The target is an ABM domain-containing protein from Campylobacterota, and the sequence shown may be only one domain of it. ABM domains are named after the antibiotic biosynthesis monooxygenases. The binder is an antibody Fv, a heavy and a light variable domain, marked H: and L: below. Unprefixed residues belong to the target, and numbering runs sequentially along each chain rather than following an antibody scheme.

Target: MVYCIAEFKAKKGKEDELFNILKALETSTHEENGCIQYKVMRKIESPFAEGEHYGIVFNEIWESKEIFETHCQMPYIVQFFQQQCLDKSGLVEKWNVNLFE

Starting binder: VH: QVQLQQSGPGLVKPSQTLSLTCGISGDSITNSRAVWNWLRQSPSRGLEWLGRTYYLSRWRNDYAVSMKSRITINPDTSRNQFSLQLNSVTPEDTAVYYCARGQSFLGIVWLERAAVWGRGTLVTVSS VL: QSVLTQPPSASGTPGQRVTISCSGSSSNIGDDLVNWYQQVPGKPPKLLIYYNDRRPSGVSDRFSGSKSGTSASLAISGLQSEDEADYYCEAQDFTLESLVFGGGTKLTVL

In silico complex, binder last:
Amino acid sequence: MVYCIAEFKAKKGKEDELFNILKALETSTHEENGCIQYKVMRKIESPFAEGEHYGIVFNEIWESKEIFETHCQMPYIVQFFQQQCLDKSGLVEKWNVNLFE
Amino acid sequence: QVQLQQSGPGLVKPSQTLSLTCGISGDSITNSRAVWNWLRQSPSRGLEWLGRTYYLSRWRNDYAVSMKSRITINPDTSRNQFSLQLNSVTPEDTAVYYCARGQSFLGIVWLERAAVWGRGTLVTVSS
Amino acid sequence: QSVLTQPPSASGTPGQRVTISCSGSSSNIGDDLVNWYQQVPGKPPKLLIYYNDRRPSGVSDRFSGSKSGTSASLAISGLQSEDEADYYCEAQDFTLESLVFGGGTKLTVL
Repeated sequence: MVYCIAEFKAKKGKEDELFNILKALETSTHEENGCIQYKVMRKIESPFAEGEHYGIVFNEIWESKEIFETHCQMPYIVQFFQQQCLDKSGLVEKWNVNLFE
Repeated sequence: QVQLQQSGPGLVKPSQTLSLTCGISGDSITNSRAVWNWLRQSPSRGLEWLGRTYYLSRWRNDYAVSMKSRITINPDTSRNQFSLQLNSVTPEDTAVYYCARGQSFLGIVWLERAAVWGRGTLVTVSS
Repeated sequence: QSVLTQPPSASGTPGQRVTISCSGSSSNIGDDLVNWYQQVPGKPPKLLIYYNDRRPSGVSDRFSGSKSGTSASLAISGLQSEDEADYYCEAQDFTLESLVFGGGTKLTVL
């Protein structure tokens, strides 16, 4: 199993809109072979938190790293990154994708 | 920096297999941010993408739909190179063949951009 | 026949601004990012613009790209004799599962 934490920081005033776009990826992703969990979450206030955070996180569980890497090639995933991260009109300011075991 | 060195014969007879090799210096063929492409260019058709190979936990290939029945692209990790084999060639396969390194975005190969190209190899298909 | 359509030629005089169009469809330019390549005769293509409008390090700011709907455009301002070359647009096509190119535009500097 591999665990993925995908962090997204929205541009100012765009967090709600970005969250809804990310939420919409859950349905198609849940149908992928080897997807165990794919859940977008928003940070809430915590007295235990320190340091920078991006505000929105995907909490993902995949059967293998290979399956996760295949997920990254799915058309709706590619389209999300090009429209929201790479296009200047996109809603994402920063992103960081990390894998854990 | 990254450089690509192409080699292979410049003349191939019809119905035979075209074989080319692209050596890589300054990068590893298993770099998961890199995508290893073959393309060709002819006066009548311009630039055509043929296919690619890349390593994401395993070796993967994508081939142009028009080429799938005839093409094989193979990595060779021990020599840090990759090859093109194109079967059953005809004179319409006469072109300058290029290898190119694309840079993927977060391992997403469909968002690659090809900034490093080999010098090209003219392959003539003729009797 | 190329999947992306470019005019076969374009021309301008030194100092002018020239644009080169690239027309595609919803399966490529409409849903994907456009790259542009410059090719001087006898040389391999050189990446000129990527992701619609970004320039690699070392490419003059006289070159700019844009995209609207299913079309893209390369603009060259302050035209110079060394800009005489072939120019190709490129995008991914999700229906063909391929990288697709325009037919190329030969730019002549008069």

Every structure and every binding outcome here came from computation. Nothing was measured, so read them all as predictions.

The modelled site mixes charge and grease. At one end, E66 and E69 give a helix an acidic edge, which the heavy chain's second loop met with H:S57, H:R58 and H:R60, while H:L56 packed on E69. In the middle, C72, V78, F81, L86 and W95 offered a largely hydrophobic surface to the heavy chain's third loop, from H:F105 to H:L111, with backbone hydrogen bonds from H:G107 and H:V109 to Q73 nearby. The light chain covered the far side around Q82 and L86, and L:D53 formed a salt bridge with K88.

Each candidate below changed one or two residues of the incumbent, the best design so far.

## H:S57L with H:G107F

Against the incumbent, here the starting design, H:S57L plus H:G107F likely lost on binding. H:S57 had packed on E66 and hydrogen-bonded to E69 through both backbone and side chain. The leucine packed on K65 and E69 but made neither bond. H:F107 kept the backbone bond to Q73 and added packing on F68, while H:R60 lost its hydrogen bonds to E66 and T70. A likely reason is that leucine cannot replace serine's polar contact with an acidic residue, though the pair was not separated. The starting design stayed the incumbent.

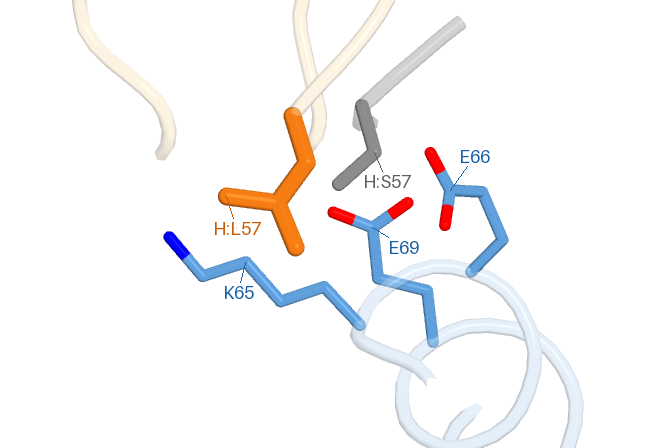
H:S57L beside K65, E66 and E69, with the old side chain in gray, the new one in orange and the target's residues in blue. The close-ups each come from a single predicted structure, whose polar contacts are dashed; a bond that most other predictions lack is treated as absent in the text.

## L:L33M with L:R54Y

Now, when it came to L:L33M plus L:R54Y, predicted binding to the target got better. L:M33 packed on Q82 and L86 just as the leucine had. L:Y54 kept the side-chain hydrogen bond to the backbone of L86 that arginine had made, and also packed on K88. Swapping arginine for tyrosine also took a positive charge away from the neighborhood of a lysine, which may have helped. The two replacements were not tested apart. Both were carried forward.

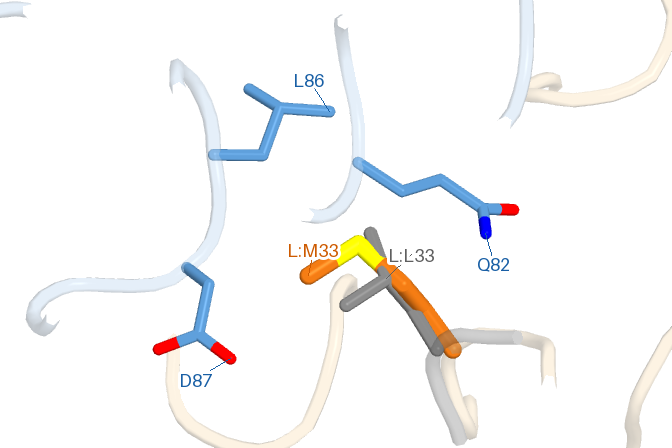
L:L33M beside Q82, L86 and D87.

## H:I108W with L:Y54F

The variant with H:I108W and L:Y54F, modelled in complex with the target, was seemingly a far weaker binder. H:I108 had packed on C72, V78 and F81. The tryptophan kept those contacts, reached W95 and hydrogen-bonded to the backbone of C72, yet H:F105 and H:L106 both lost their packing on F81. L:F54 still packed on K88 but, lacking a hydroxyl, lost the bond to L86. The larger ring may have crowded its neighbors, although either replacement could have contributed. Neither was kept.

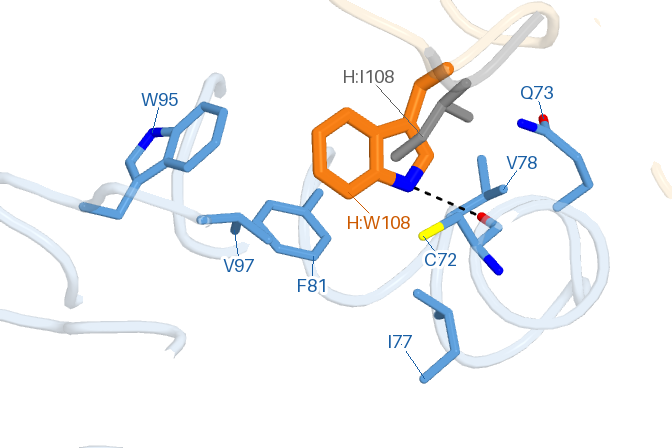
H:I108W beside C72, Q73, I77, V78, F81, W95 and V97.

## L:D31E

The binder bearing L:D31E was predicted to stick to the target about as well as the incumbent. L:D31 met Q82 through a backbone hydrogen bond, and glutamate did the same. L:M33 gained a backbone bond to Q82 as well. Since the contact came from the backbone and the charge was unchanged, a slightly longer side chain plausibly mattered little. The incumbent kept its aspartate.

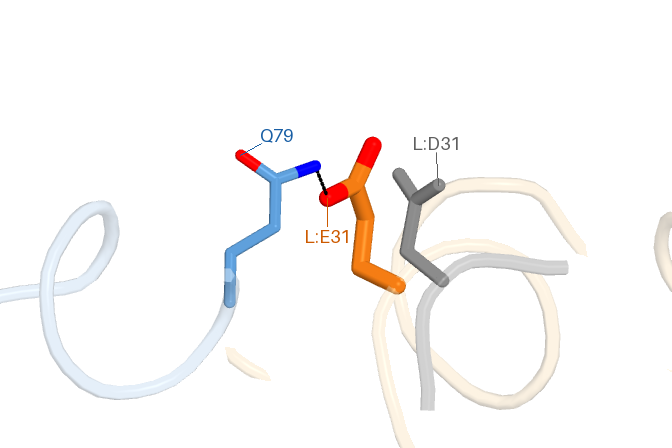
L:D31E beside Q79.

## H:L111I with L:Q92S

Once H:L111I and L:Q92S were adopted together, the binder was predicted to bind the target more tightly. H:L111 had packed on V78 and Q82, and the isoleucine held both and added L86. L:Q92 had no steady contact with the target, and neither did the serine. Elsewhere the picture was mixed: L:D32 gained a hydrogen bond to Q82, while H:R60 lost its salt bridge with E69 and L:D31 its backbone bond to Q82. The extra hydrophobic contact with L86 may be part of the reason, but the pair was not split. Both replacements joined the incumbent.

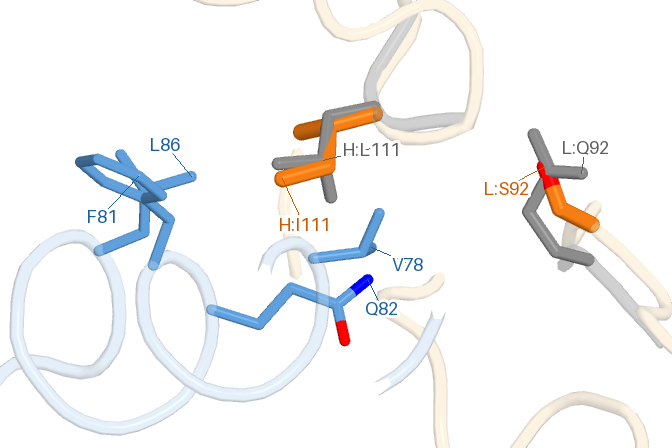
H:L111I and L:Q92S, with V78, F81, Q82 and L86 of the target.

## H:F105Y

Status of H:F105Y: predicted affinity was much diminished versus the incumbent. H:F105 had packed on F81, L86 and W95. The tyrosine kept all of that and even gained a hydrogen bond to W95, so the contact list alone does not explain the drop. One possible reading is that a hydroxyl is costly to bury among such greasy residues. The phenylalanine stayed.

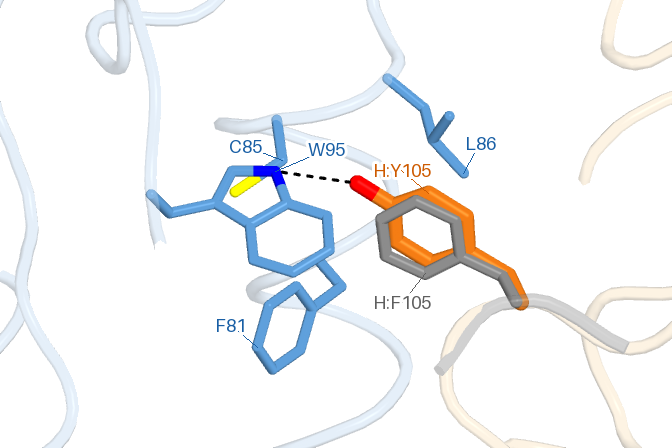
H:F105Y beside F81, C85, L86 and W95.

## L:Y51L

Against the incumbent, L:Y51L likely lost on binding, and by a wide margin. Tyrosine and leucine both packed on L86. Farther away, H:V109 lost its backbone bond to Q73, while H:Y54 gained a hydrogen bond to Q73 and H:R60 regained its salt bridge with E69. Leucine is smaller and has no aromatic ring, so it may have covered L86 less well, but the contacts do not settle the matter. The tyrosine stayed.

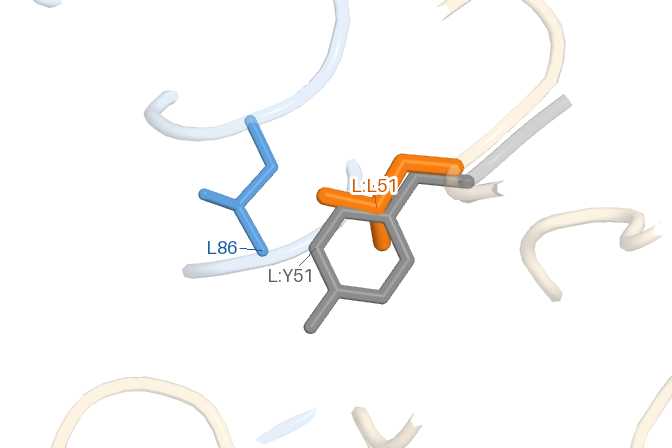
L:Y51L beside L86.

## H:L56N with H:F105M

Now, when it came to H:L56N plus H:F105M, predicted binding got far worse. In the incumbent, H:L56 packed on E69, and H:F105 on F81, L86 and W95. For this candidate the model could not place the binder reliably, so there are no new contacts to compare. Both replacements removed a hydrophobic or aromatic side chain from a contact position, which may have weakened the fit, but this result cannot divide the blame. Neither was kept.

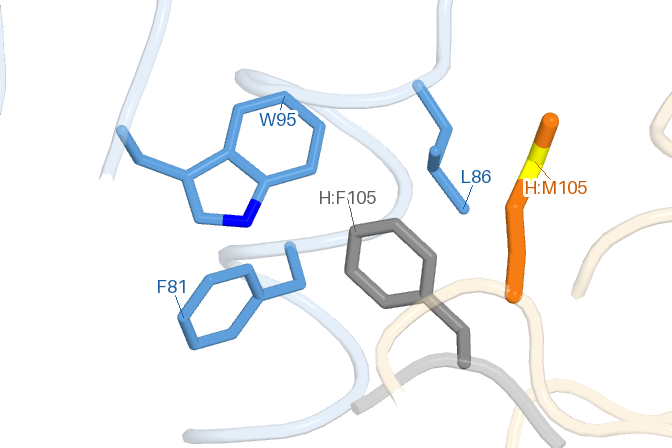
H:F105M beside F81, L86 and W95.

## H:L56N

The H:L56N variant, this time on its own and modelled in complex with the target, was seemingly a weaker binder. Asparagine still packed on E69, as leucine had. However, H:R60 lost its side-chain hydrogen bonds to T70 and the backbone of E66. Asparagine is smaller and more polar, and so perhaps a poorer packing partner here. The fall was less severe than for the preceding pair, which hints that H:F105M did harm of its own. The leucine stayed.

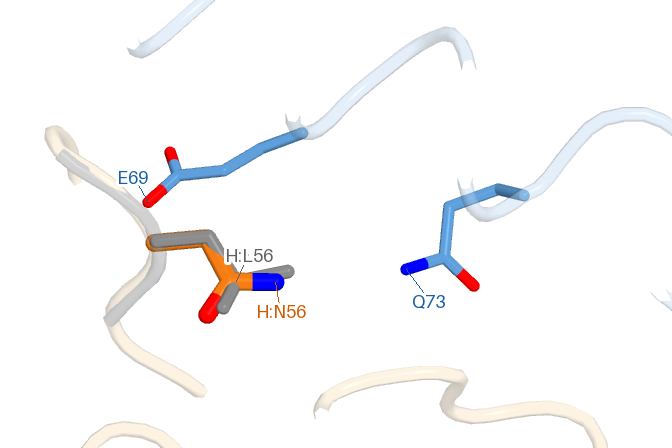
H:L56N beside E69 and Q73.

## H:V109D

The binder bearing H:V109D was predicted to stick to the target much worse than the incumbent. H:V109 had given Q73 a backbone hydrogen bond, whereas the aspartate had no steady contact with the target. H:F105 also lost its packing on L86. New hydrogen bonds to Q73 from H:Y54 and H:R60 did not make up for this. A negative charge probably sits poorly in a loop that otherwise meets the target largely through hydrophobic side chains. The valine stayed.

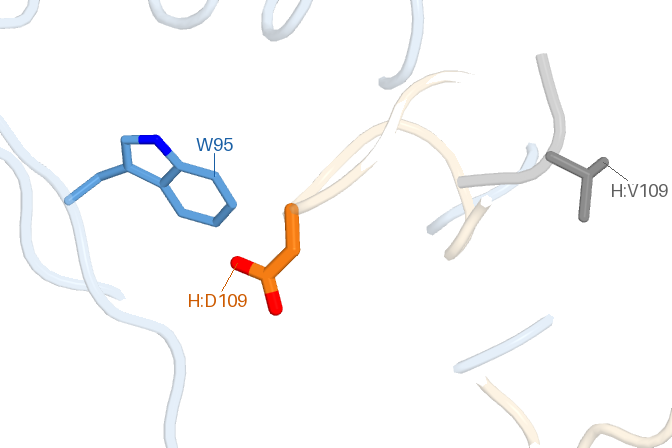
H:V109D with W95 of the target, the old binder laid onto the new pose.

## H:R58N

Once H:R58N was introduced, the binder was predicted to bind the target more loosely. H:R58 had packed on E66 and formed a salt bridge with it. Asparagine still packed there and made a hydrogen bond, but being neutral it could not keep the salt bridge. That lost charge pairing is the likeliest reason, and a regained salt bridge between H:R60 and E69 did not offset it. The arginine stayed.

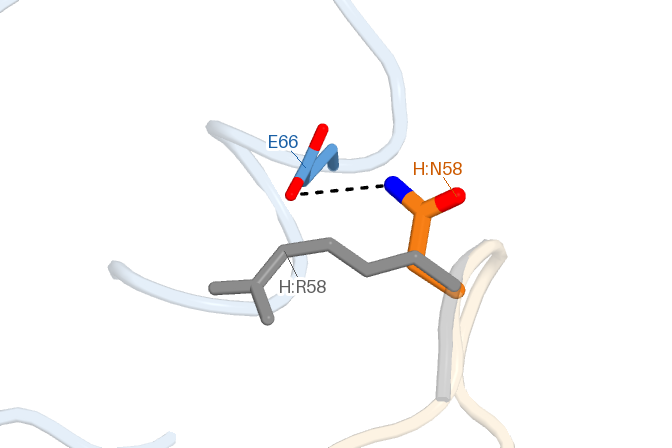
H:R58N beside E66.

## L:D32L

Status of L:D32L: predicted affinity improved over the incumbent. L:D32 had hydrogen-bonded to Q82, while the leucine only grazed V78 and Q82. Around it, L:D31 gained backbone bonds to Q79 and Q82, and H:R60 traded its hydrogen bonds to E66 and T70 for a salt bridge with E69. H:I108 lost its packing on V78. Removing a charge beside V78 may have suited the site, though the leucine's own contacts were too light to prove it. L:L32 was carried forward.

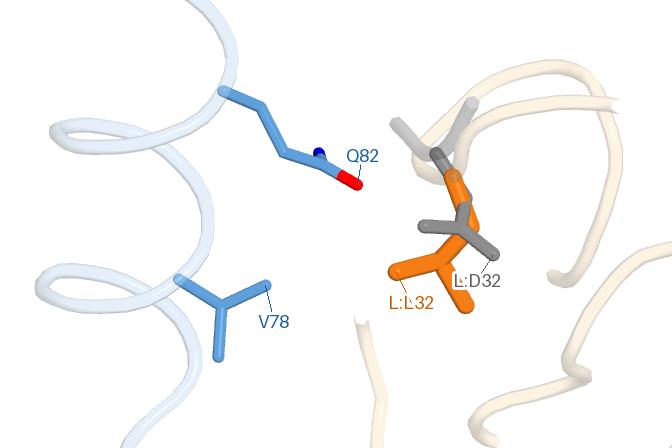
L:D32L beside V78 and Q82.

## L:D31S with L:L32F

Against the incumbent, L:D31S plus L:L32F likely tied on binding. L:S31 kept the backbone bonds to Q79 and Q82. L:F32 packed properly on V78, where leucine had made only light contact, but L:F94 lost its packing on P75 and V78. The new aromatic ring may simply have taken over surface that L:F94 had covered. The incumbent was left as it was.

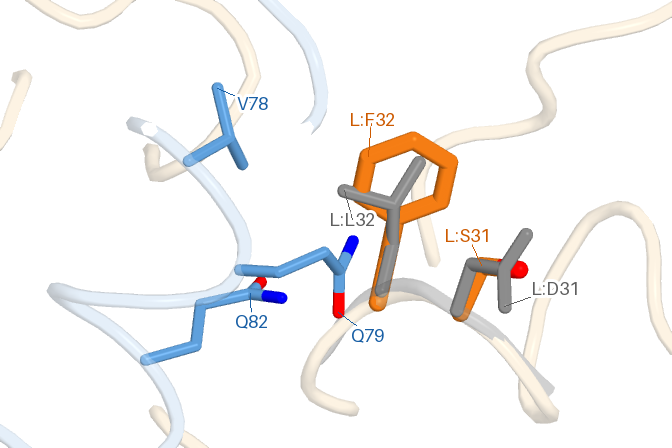
L:D31S and L:L32F, with V78, Q79 and Q82 of the target.

## H:V109T with L:D31I

Now, when it came to H:V109T plus L:D31I, predicted binding got worse. Both positions kept their backbone bonds, H:T109 to Q73 and L:I31 to Q79 and Q82. The one listed loss was the packing of L:F94 on V78. Threonine is more polar than valine and isoleucine greasier than aspartate, but the contacts do not show which change mattered. Neither was kept.

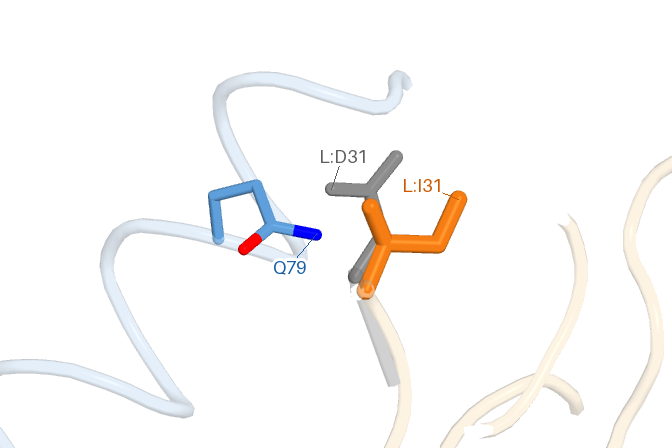
L:D31I beside Q79.

## H:I108S

The H:I108S variant, modelled in complex with the target, was seemingly a weaker binder. H:I108 had packed on C72 and F81. The serine gave up that packing for a hydrogen bond to Q73. A small polar side chain probably cannot fill the place of a hydrophobic one here. The isoleucine stayed.

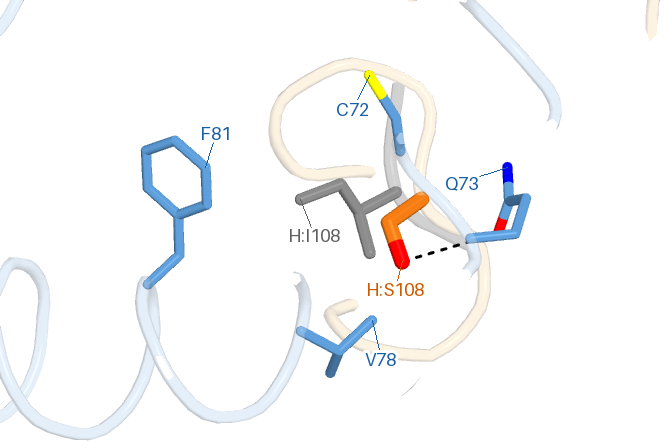
H:I108S beside C72, Q73, V78 and F81.

## The best design

The best design overall was the L:D32L candidate, which also carried L:L33M, L:R54Y, H:L111I and L:Q92S. It was predicted to bind far better than the starting design.

Final binder: VH: QVQLQQSGPGLVKPSQTLSLTCGISGDSITNSRAVWNWLRQSPSRGLEWLGRTYYLSRWRNDYAVSMKSRITINPDTSRNQFSLQLNSVTPEDTAVYYCARGQSFLGIVWIERAAVWGRGTLVTVSS VL: QSVLTQPPSASGTPGQRVTISCSGSSSNIGDLMVNWYQQVPGKPPKLLIYYNDYRPSGVSDRFSGSKSGTSASLAISGLQSEDEADYYCEASDFTLESLVFGGGTKLTVL

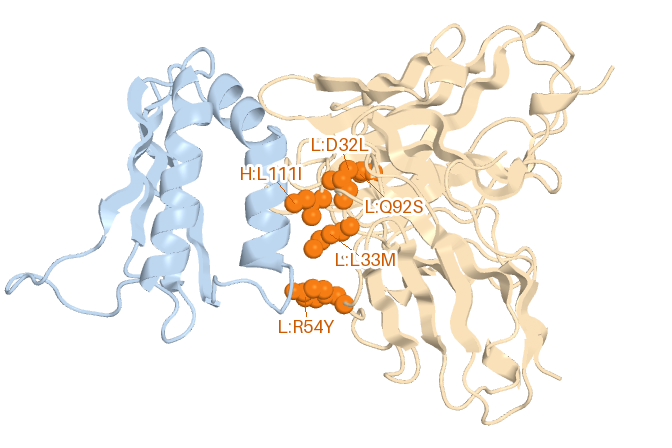
The whole final complex, with the target in pale blue, the binder in pale orange and the side chains that differ from the start as orange spheres.

## What this target wants from a binder

The predictions favor a hydrophobic center. Phenylalanine at H:105 suits F81, L86 and W95: tyrosine looked much worse, and methionine did badly in a pair. At H:108, isoleucine seems the right size and character, since serine fell short alone and tryptophan failed alongside another change. Isoleucine at H:111 and tyrosine at L:51, both near L86, are also favored, though H:L111I was only tested with L:Q92S.

At the acidic edge, the predictions favor arginine at H:58 to pair with E66, and leucine at H:56 to pack on E69. Serine at H:57 is the cautious choice, because its replacement was tested only in a pair.

Toward Q73, H:109 should stay free of negative charge, and valine is the safest option seen. On the light chain, L:31 works through its backbone and tolerated glutamate, and serine in a pair, while the isoleucine result is unresolved. L:32 favors an uncharged, hydrophobic side chain, with leucine and phenylalanine looking similar. Methionine at L:33 and tyrosine at L:54 are favored together, their separate shares unknown.

Above all, the predictions warn against putting polar or charged groups into the greasy center, and against assuming that an added contact means tighter binding.